Biochemist: The starting design is a nanobody against a helicase-associated domain-containing protein from Sinomonas, possibly just one domain of it.

Target: MDEVMRQRMAREITGLPEPKQPEDQFARILHALADFHERHDRVPEWNAEEASESWLGAWLEAQRAAERSGTLPESRSRMIEEILGAHWA

Starting binder: QVQLQESGGGLVQAGGSLRLSCAASGSIDSFYGMGWYRQAPGKEREFVATIFSDGSIAYADSVKGRFTISRDNAKNTVYLQMNSLKPEDTAVYYCAVRVDPSPDFSEALQYWGQGTQVTVSS

How does it sit?

Structural biologist: Every structure and outcome here is computed rather than measured. Numbering is sequential along each chain, with no antibody scheme. Binder Y32, Y37, T50, R98 and Q110 surround W55 on a target helix, and binder F52 lies further along that helix. Binder D54, D100 and D104 form salt bridges with target R76, R28 and R39, respectively.

Biochemist: Is the binder substitution F52L bad news for predicted binding?

Structural biologist: Yes, very bad news in the prediction. This CDR2 phenylalanine rests against target A58, W59 and A62, and with leucine no reliable pose emerges. Leucine is also hydrophobic, so the patch probably needs the ring's broad, flat surface. The starting design remains the incumbent, our best so far.

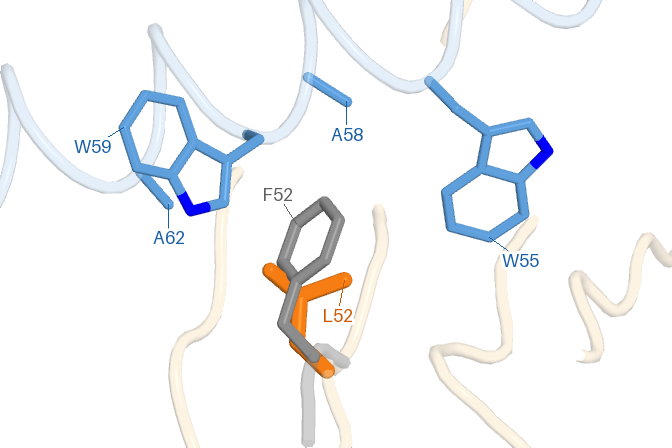
F52L beside target W55, A58, W59 and A62, with the old side chain gray, the new one orange and target residues blue. Only one of the repeated predictions is pictured each time, with dashes for its possible hydrogen bonds; only those that persist from model to model count as bonds in the text.

Biochemist: Would F31S/D54A/F105E be expected to bind less well than the incumbent?

Structural biologist: Yes, far weaker binding is predicted, with no dependable pose. In the incumbent, the backbone of F31 in CDR1 hydrogen-bonds to target Q25, D54 in CDR2 pairs with target R76, and F105 in CDR3 has no steady contact. Losing two rings and a salt bridge could all matter, but the blame cannot be divided.

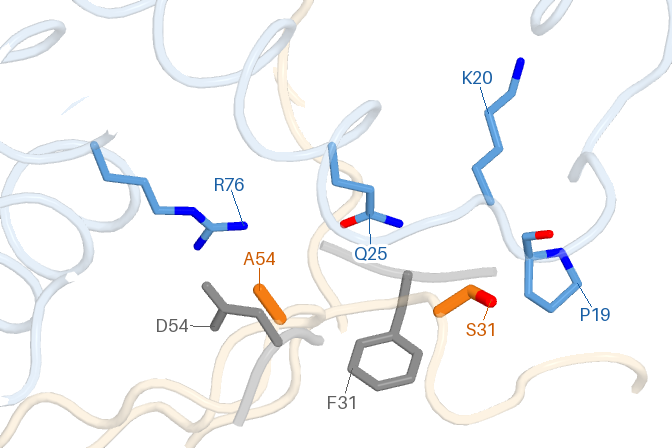
F31S and D54A laid onto the earlier pose, with target P19, K20, Q25 and R76.

Biochemist: Does G33R improve modelled binding?

Structural biologist: No, predicted binding is far worse. This CDR1 glycine just grazes target W55, and the arginine candidate cannot be placed with confidence. There is probably no room for a long, charged side chain.

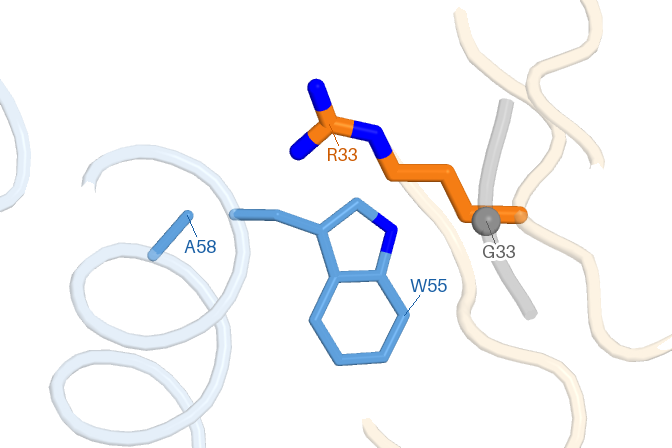
G33R with target W55 and A58.

Biochemist: Is V99E bad news?

Structural biologist: No, the prediction is good news, and this candidate becomes the incumbent. Neither side chain at this CDR3 position touches the target steadily, so direct contacts don't explain the gain. It may come from a shift in pose: binder D100 gains a hydrogen bond to target Q25, and binder A58 and A96 meet target E61 and W55, respectively. Binder E44 also stops pressing against the like-charged target E49.

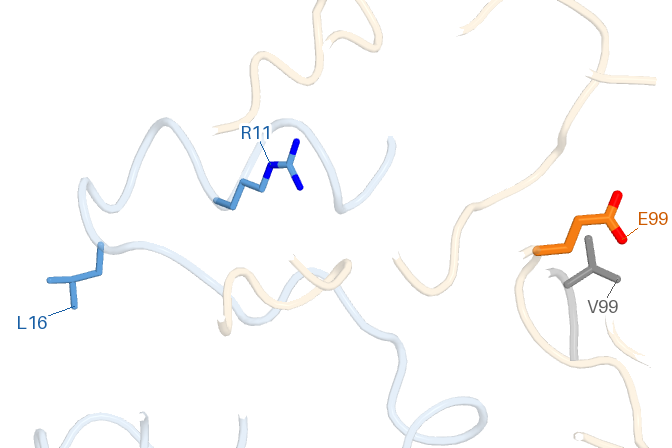
V99E with target R11 and L16.

Biochemist: Would I57T be expected to bind less well?

Structural biologist: No, comparable binding is expected, so the incumbent stays. This CDR2 isoleucine only brushes target A62 and A65, and threonine brushes A62 alone in a shifted pose. There seems to be little hydrophobic packing to lose.

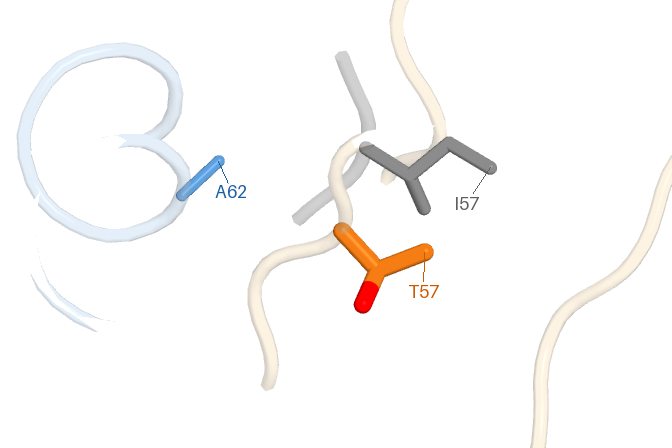
I57T with target A62.

Biochemist: Is I57L predicted to make it bind better?

Structural biologist: No, predicted binding stays about the same, and isoleucine is retained. The pose moves, but leucine makes the same glancing contacts with target A62 and A65, which suggests that shape matters little here.

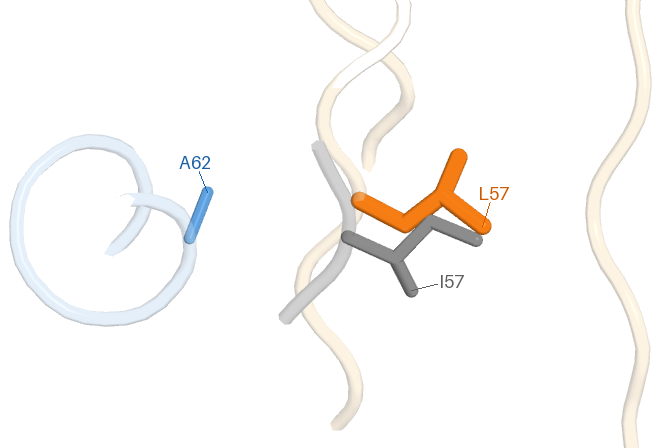
I57L with target A62.

Biochemist: Is S106D bad news for the binder?

Structural biologist: No, it's good news for predicted binding. Serine at this CDR3 position hardly reaches target S52, whereas aspartate hydrogen-bonds to it. That added polar contact, well suited to a serine partner, plausibly explains the gain. The incumbent now carries V99E/S106D.

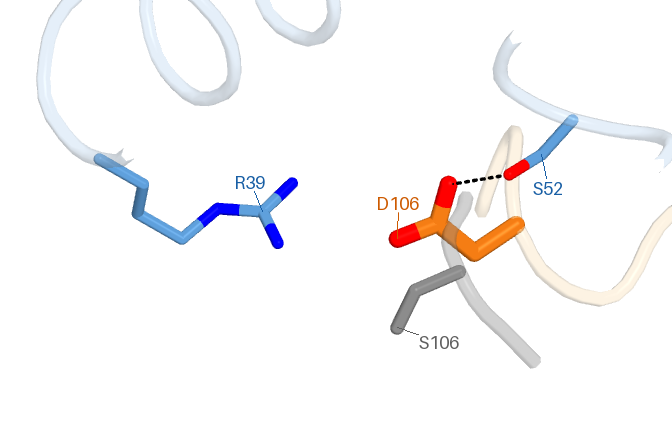
S106D with target R39 and S52.

Biochemist: Would one anticipate a loss from Q110D?

Structural biologist: No, similar binding is predicted, and the incumbent is unchanged. The CDR3 glutamine hydrogen-bonds to target W55, while the shorter aspartate only skims target A51 and W55. That bond appears dispensable in this setting.

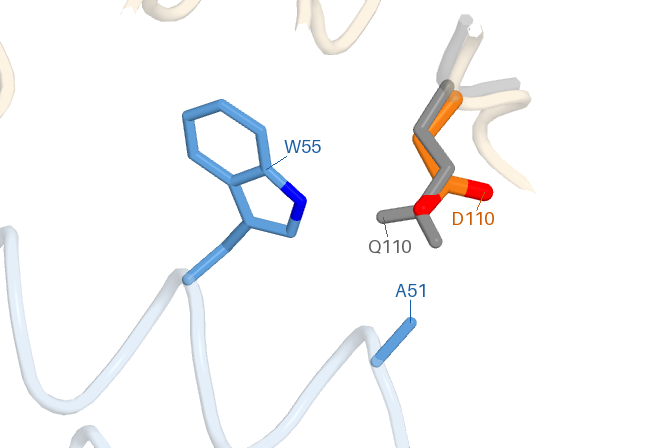
Q110D with target A51 and W55.

Biochemist: Does E107D help?

Structural biologist: No, computed binding is about level, so it isn't kept. Neither acid at this CDR3 position holds a target contact. As the pose shifts, binder Y37 and Q110 gain packing on target W55, while binder F105 leaves target I29 and A32. Such exchanges may roughly cancel.

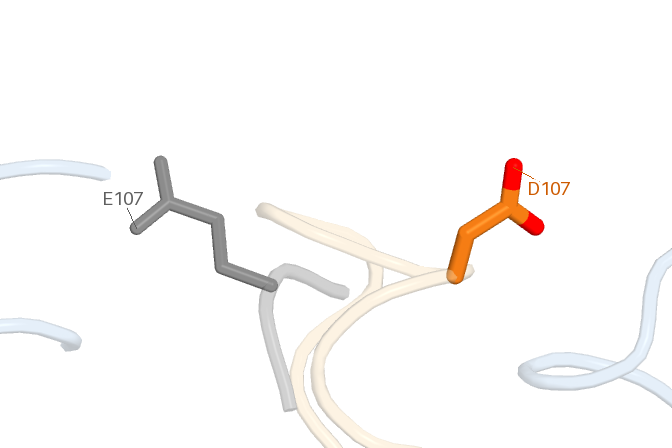
E107D, with the old binder laid onto the new pose and no target residue near enough to draw.

Biochemist: Is Q110R bad news?

Structural biologist: Yes, it is predicted to bind worse. The hydrogen bond to target W55 gives way to packing against target A51. The pose shifts, and the binder framework loses Y37's hydrogen bond to target S54 and F47's packing on target W46. Since aspartate also gives up the W55 bond without evident cost, arginine's length or positive charge is the likelier problem.

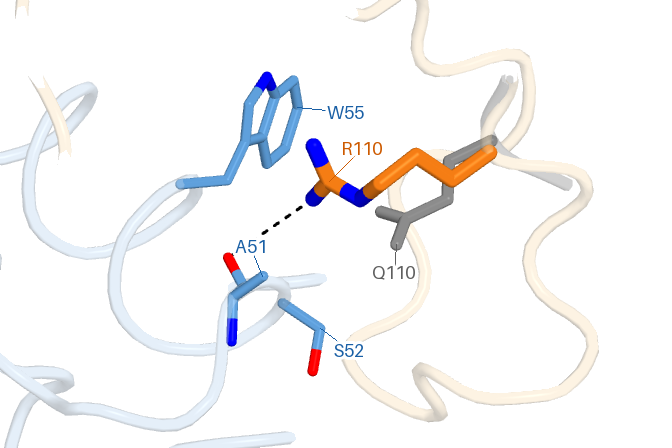
Q110R with target A51, S52 and W55, the old binder laid onto the new pose.

Biochemist: Would D29E/S53Y/D54L be expected to bind less well?

Structural biologist: Yes, much weaker binding is predicted. In CDR1, position 29 goes from no steady contact to grazing target E18. In CDR2, tyrosine replaces serine's hydrogen bond to target Q25 with packing, and leucine exchanges the salt bridge to target R76 for contact with target P22 and F26. Hydrophobic contact may be a poor replacement for those polar pairings, though no substitution is isolated.

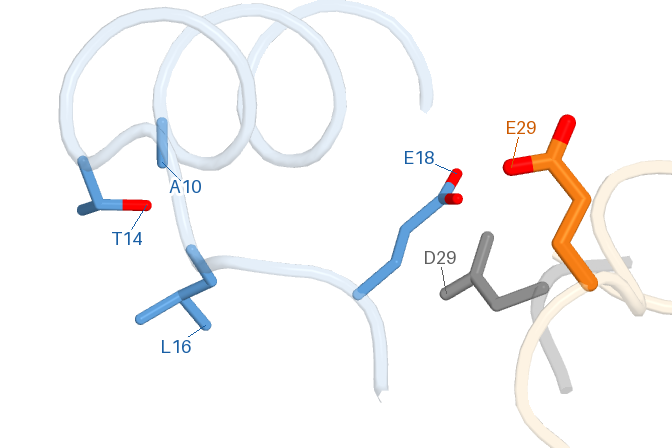
D29E with target A10, T14, L16 and E18.

Biochemist: Does G35I/S102Q/Q110E improve predicted binding?

Structural biologist: No, modelled binding is far worse. Isoleucine in CDR1 presses on target W55, which glycine scarcely touches. In CDR3, the previously unengaged position 102 now packs against target A32 and hydrogen-bonds to target D35, while position 110 loses its bond to W55. The pose shifts, breaking hydrogen bonds from binder Y37 and F47 to target S54 and N47. Crowding around the tryptophan is one possible cause, but any of the three could contribute.

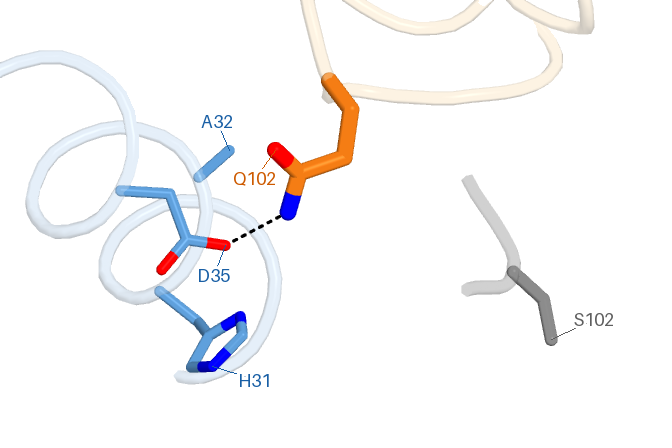
S102Q with target H31, A32 and D35, the old binder laid onto the new pose.

Biochemist: Is F52P bad news?

Structural biologist: Yes, predicted binding falls sharply, and no convincing pose remains. Proline removes the ring that covers target A58, W59 and A62, and may also distort the CDR2 backbone. Together with the leucine result, this points to a need for the aromatic side chain.

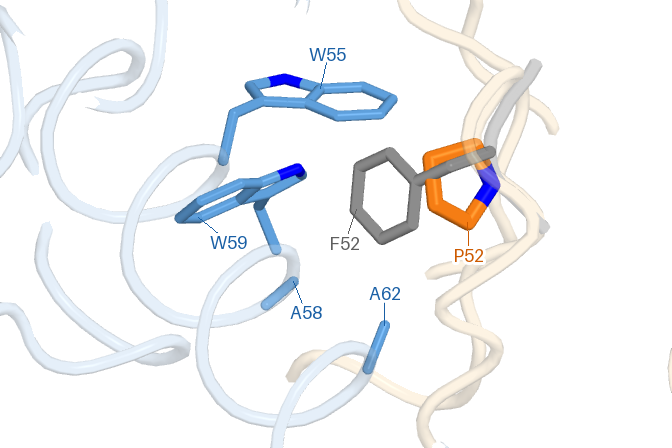
F52P laid onto the earlier pose, with target W55, A58, W59 and A62.

Biochemist: Would I57T/P101N/Q110D be expected to bind less well?

Structural biologist: No, better binding is predicted, and all three join the incumbent. Binder T57 still touches the target only lightly. In CDR3, N101 loses proline's backbone hydrogen bond to target R28, and D110 this time preserves the bond to target W55. In the shifted pose, binder R98 and the backbone of binder D106 gain hydrogen bonds to target S52, while binder Y32 moves off target W55 and W59 and onto Q25. Replacing proline may let the loop settle differently. However, P101N never appears alone, and the other two, each neutral earlier, could matter in combination.

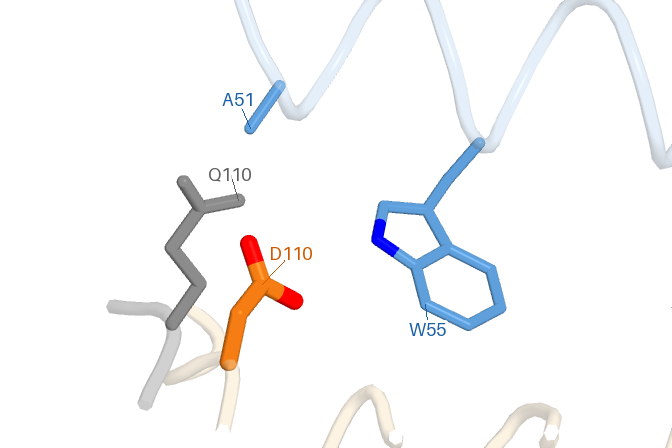
Q110D with target A51 and W55.

Biochemist: Does R98V strengthen computed binding?

Structural biologist: No, it is predicted to bind far worse. This CDR3 arginine lies against target S52 and W55 and hydrogen-bonds to S52, whereas valine keeps only the tryptophan contact. The pose moves, and binder K64 loses its salt bridge to target E61. The site seems to need arginine's reach and polar tip as well as its hydrocarbon stem.

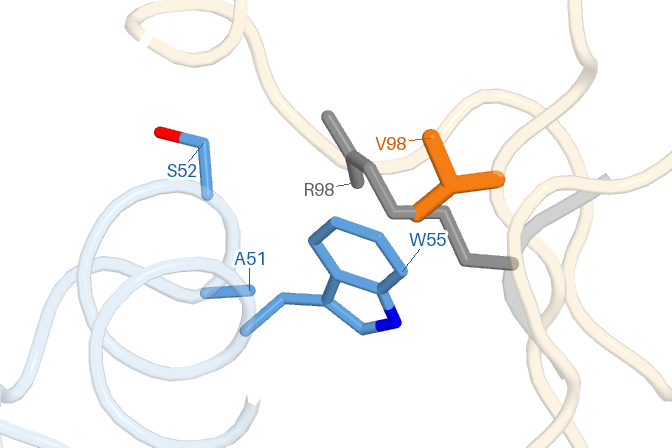
R98V with target A51, S52 and W55.

Biochemist: Is Y59F bad news?

Structural biologist: Neither good nor bad in the prediction, so tyrosine stays. Either ring at this CDR2 position makes only marginal contact with target W46, and the hydroxyl apparently adds little.

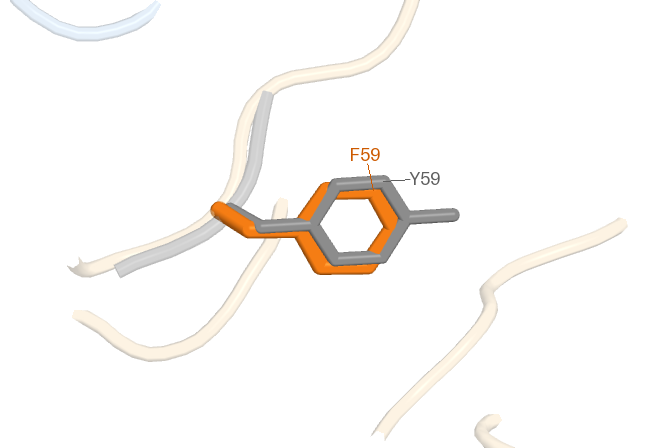
Y59F, with no target residue near enough to draw.

Biochemist: Would G35A be expected to bind less well than the incumbent?

Structural biologist: Yes, weaker binding is predicted. Alanine turns glycine's faint touch on target W55 into real packing, but binder T50 loses its own contact with that tryptophan. Binder A58 also parts from target A58, and binder F47 loses its backbone bond to target N47, although binder S56 gains a bond to target Q63. Even a methyl group may be enough to push neighbouring contacts apart.

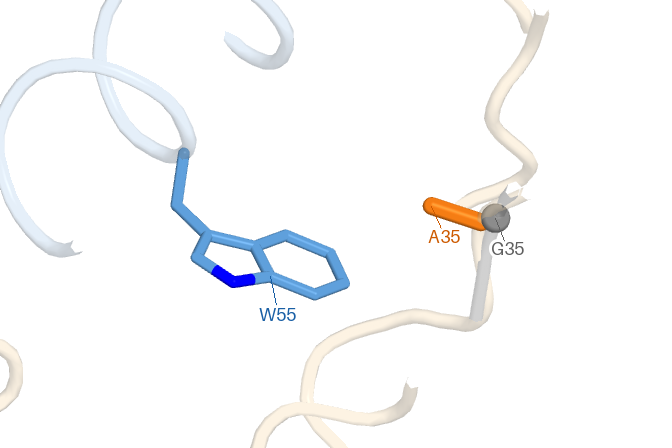
G35A with target W55.

Biochemist: Which design comes out best overall?

Structural biologist: The one carrying I57T/V99E/P101N/S106D/Q110D. It is predicted to bind far better than the start, with a confidently modelled interface.

Final binder: QVQLQESGGGLVQAGGSLRLSCAASGSIDSFYGMGWYRQAPGKEREFVATIFSDGSTAYADSVKGRFTISRDNAKNTVYLQMNSLKPEDTAVYYCAVREDNSPDFDEALDYWGQGTQVTVSS

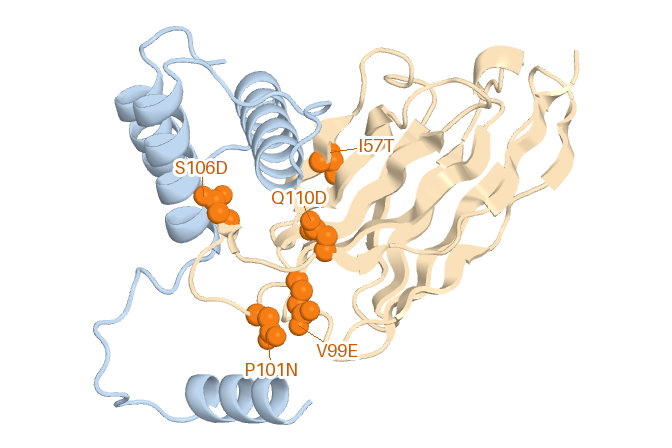
The whole final complex, with the target pale blue, the binder pale orange and side chains that differ from the start as orange spheres.

Biochemist: So what does this target want from a binder?

Structural biologist: The predictions favor a close fit around target W55 and its helix. That means an aromatic ring at binder position 52, covering target W55, A58, W59 and A62, and a long, hydrogen-bonding arginine at binder 98. They favor aspartate at binder 106 to engage target S52, glutamate at binder 99 for reasons the contacts leave open, and binder T57, N101 and D110 as a set.

Around that core, binder F105 covers target I29, A32, W55 and L56, and binder D54 and D100 pair with target R76 and R28. Binder S53 hydrogen-bonds to target Q25, and framework Y37 and F47 hold target S54 and W46. These roles rest on modelled contacts, since none of these binder residues is changed alone.

Conservative substitutions at binder 57, 59 and 107 make little predicted difference by themselves. The predictions favor keeping glycine at binder 33 and 35, and avoiding leucine or proline at 52, valine at 98 and arginine at 110. They also disfavor both combinations that remove binder D54. An added contact is a poor bargain when it displaces those around it.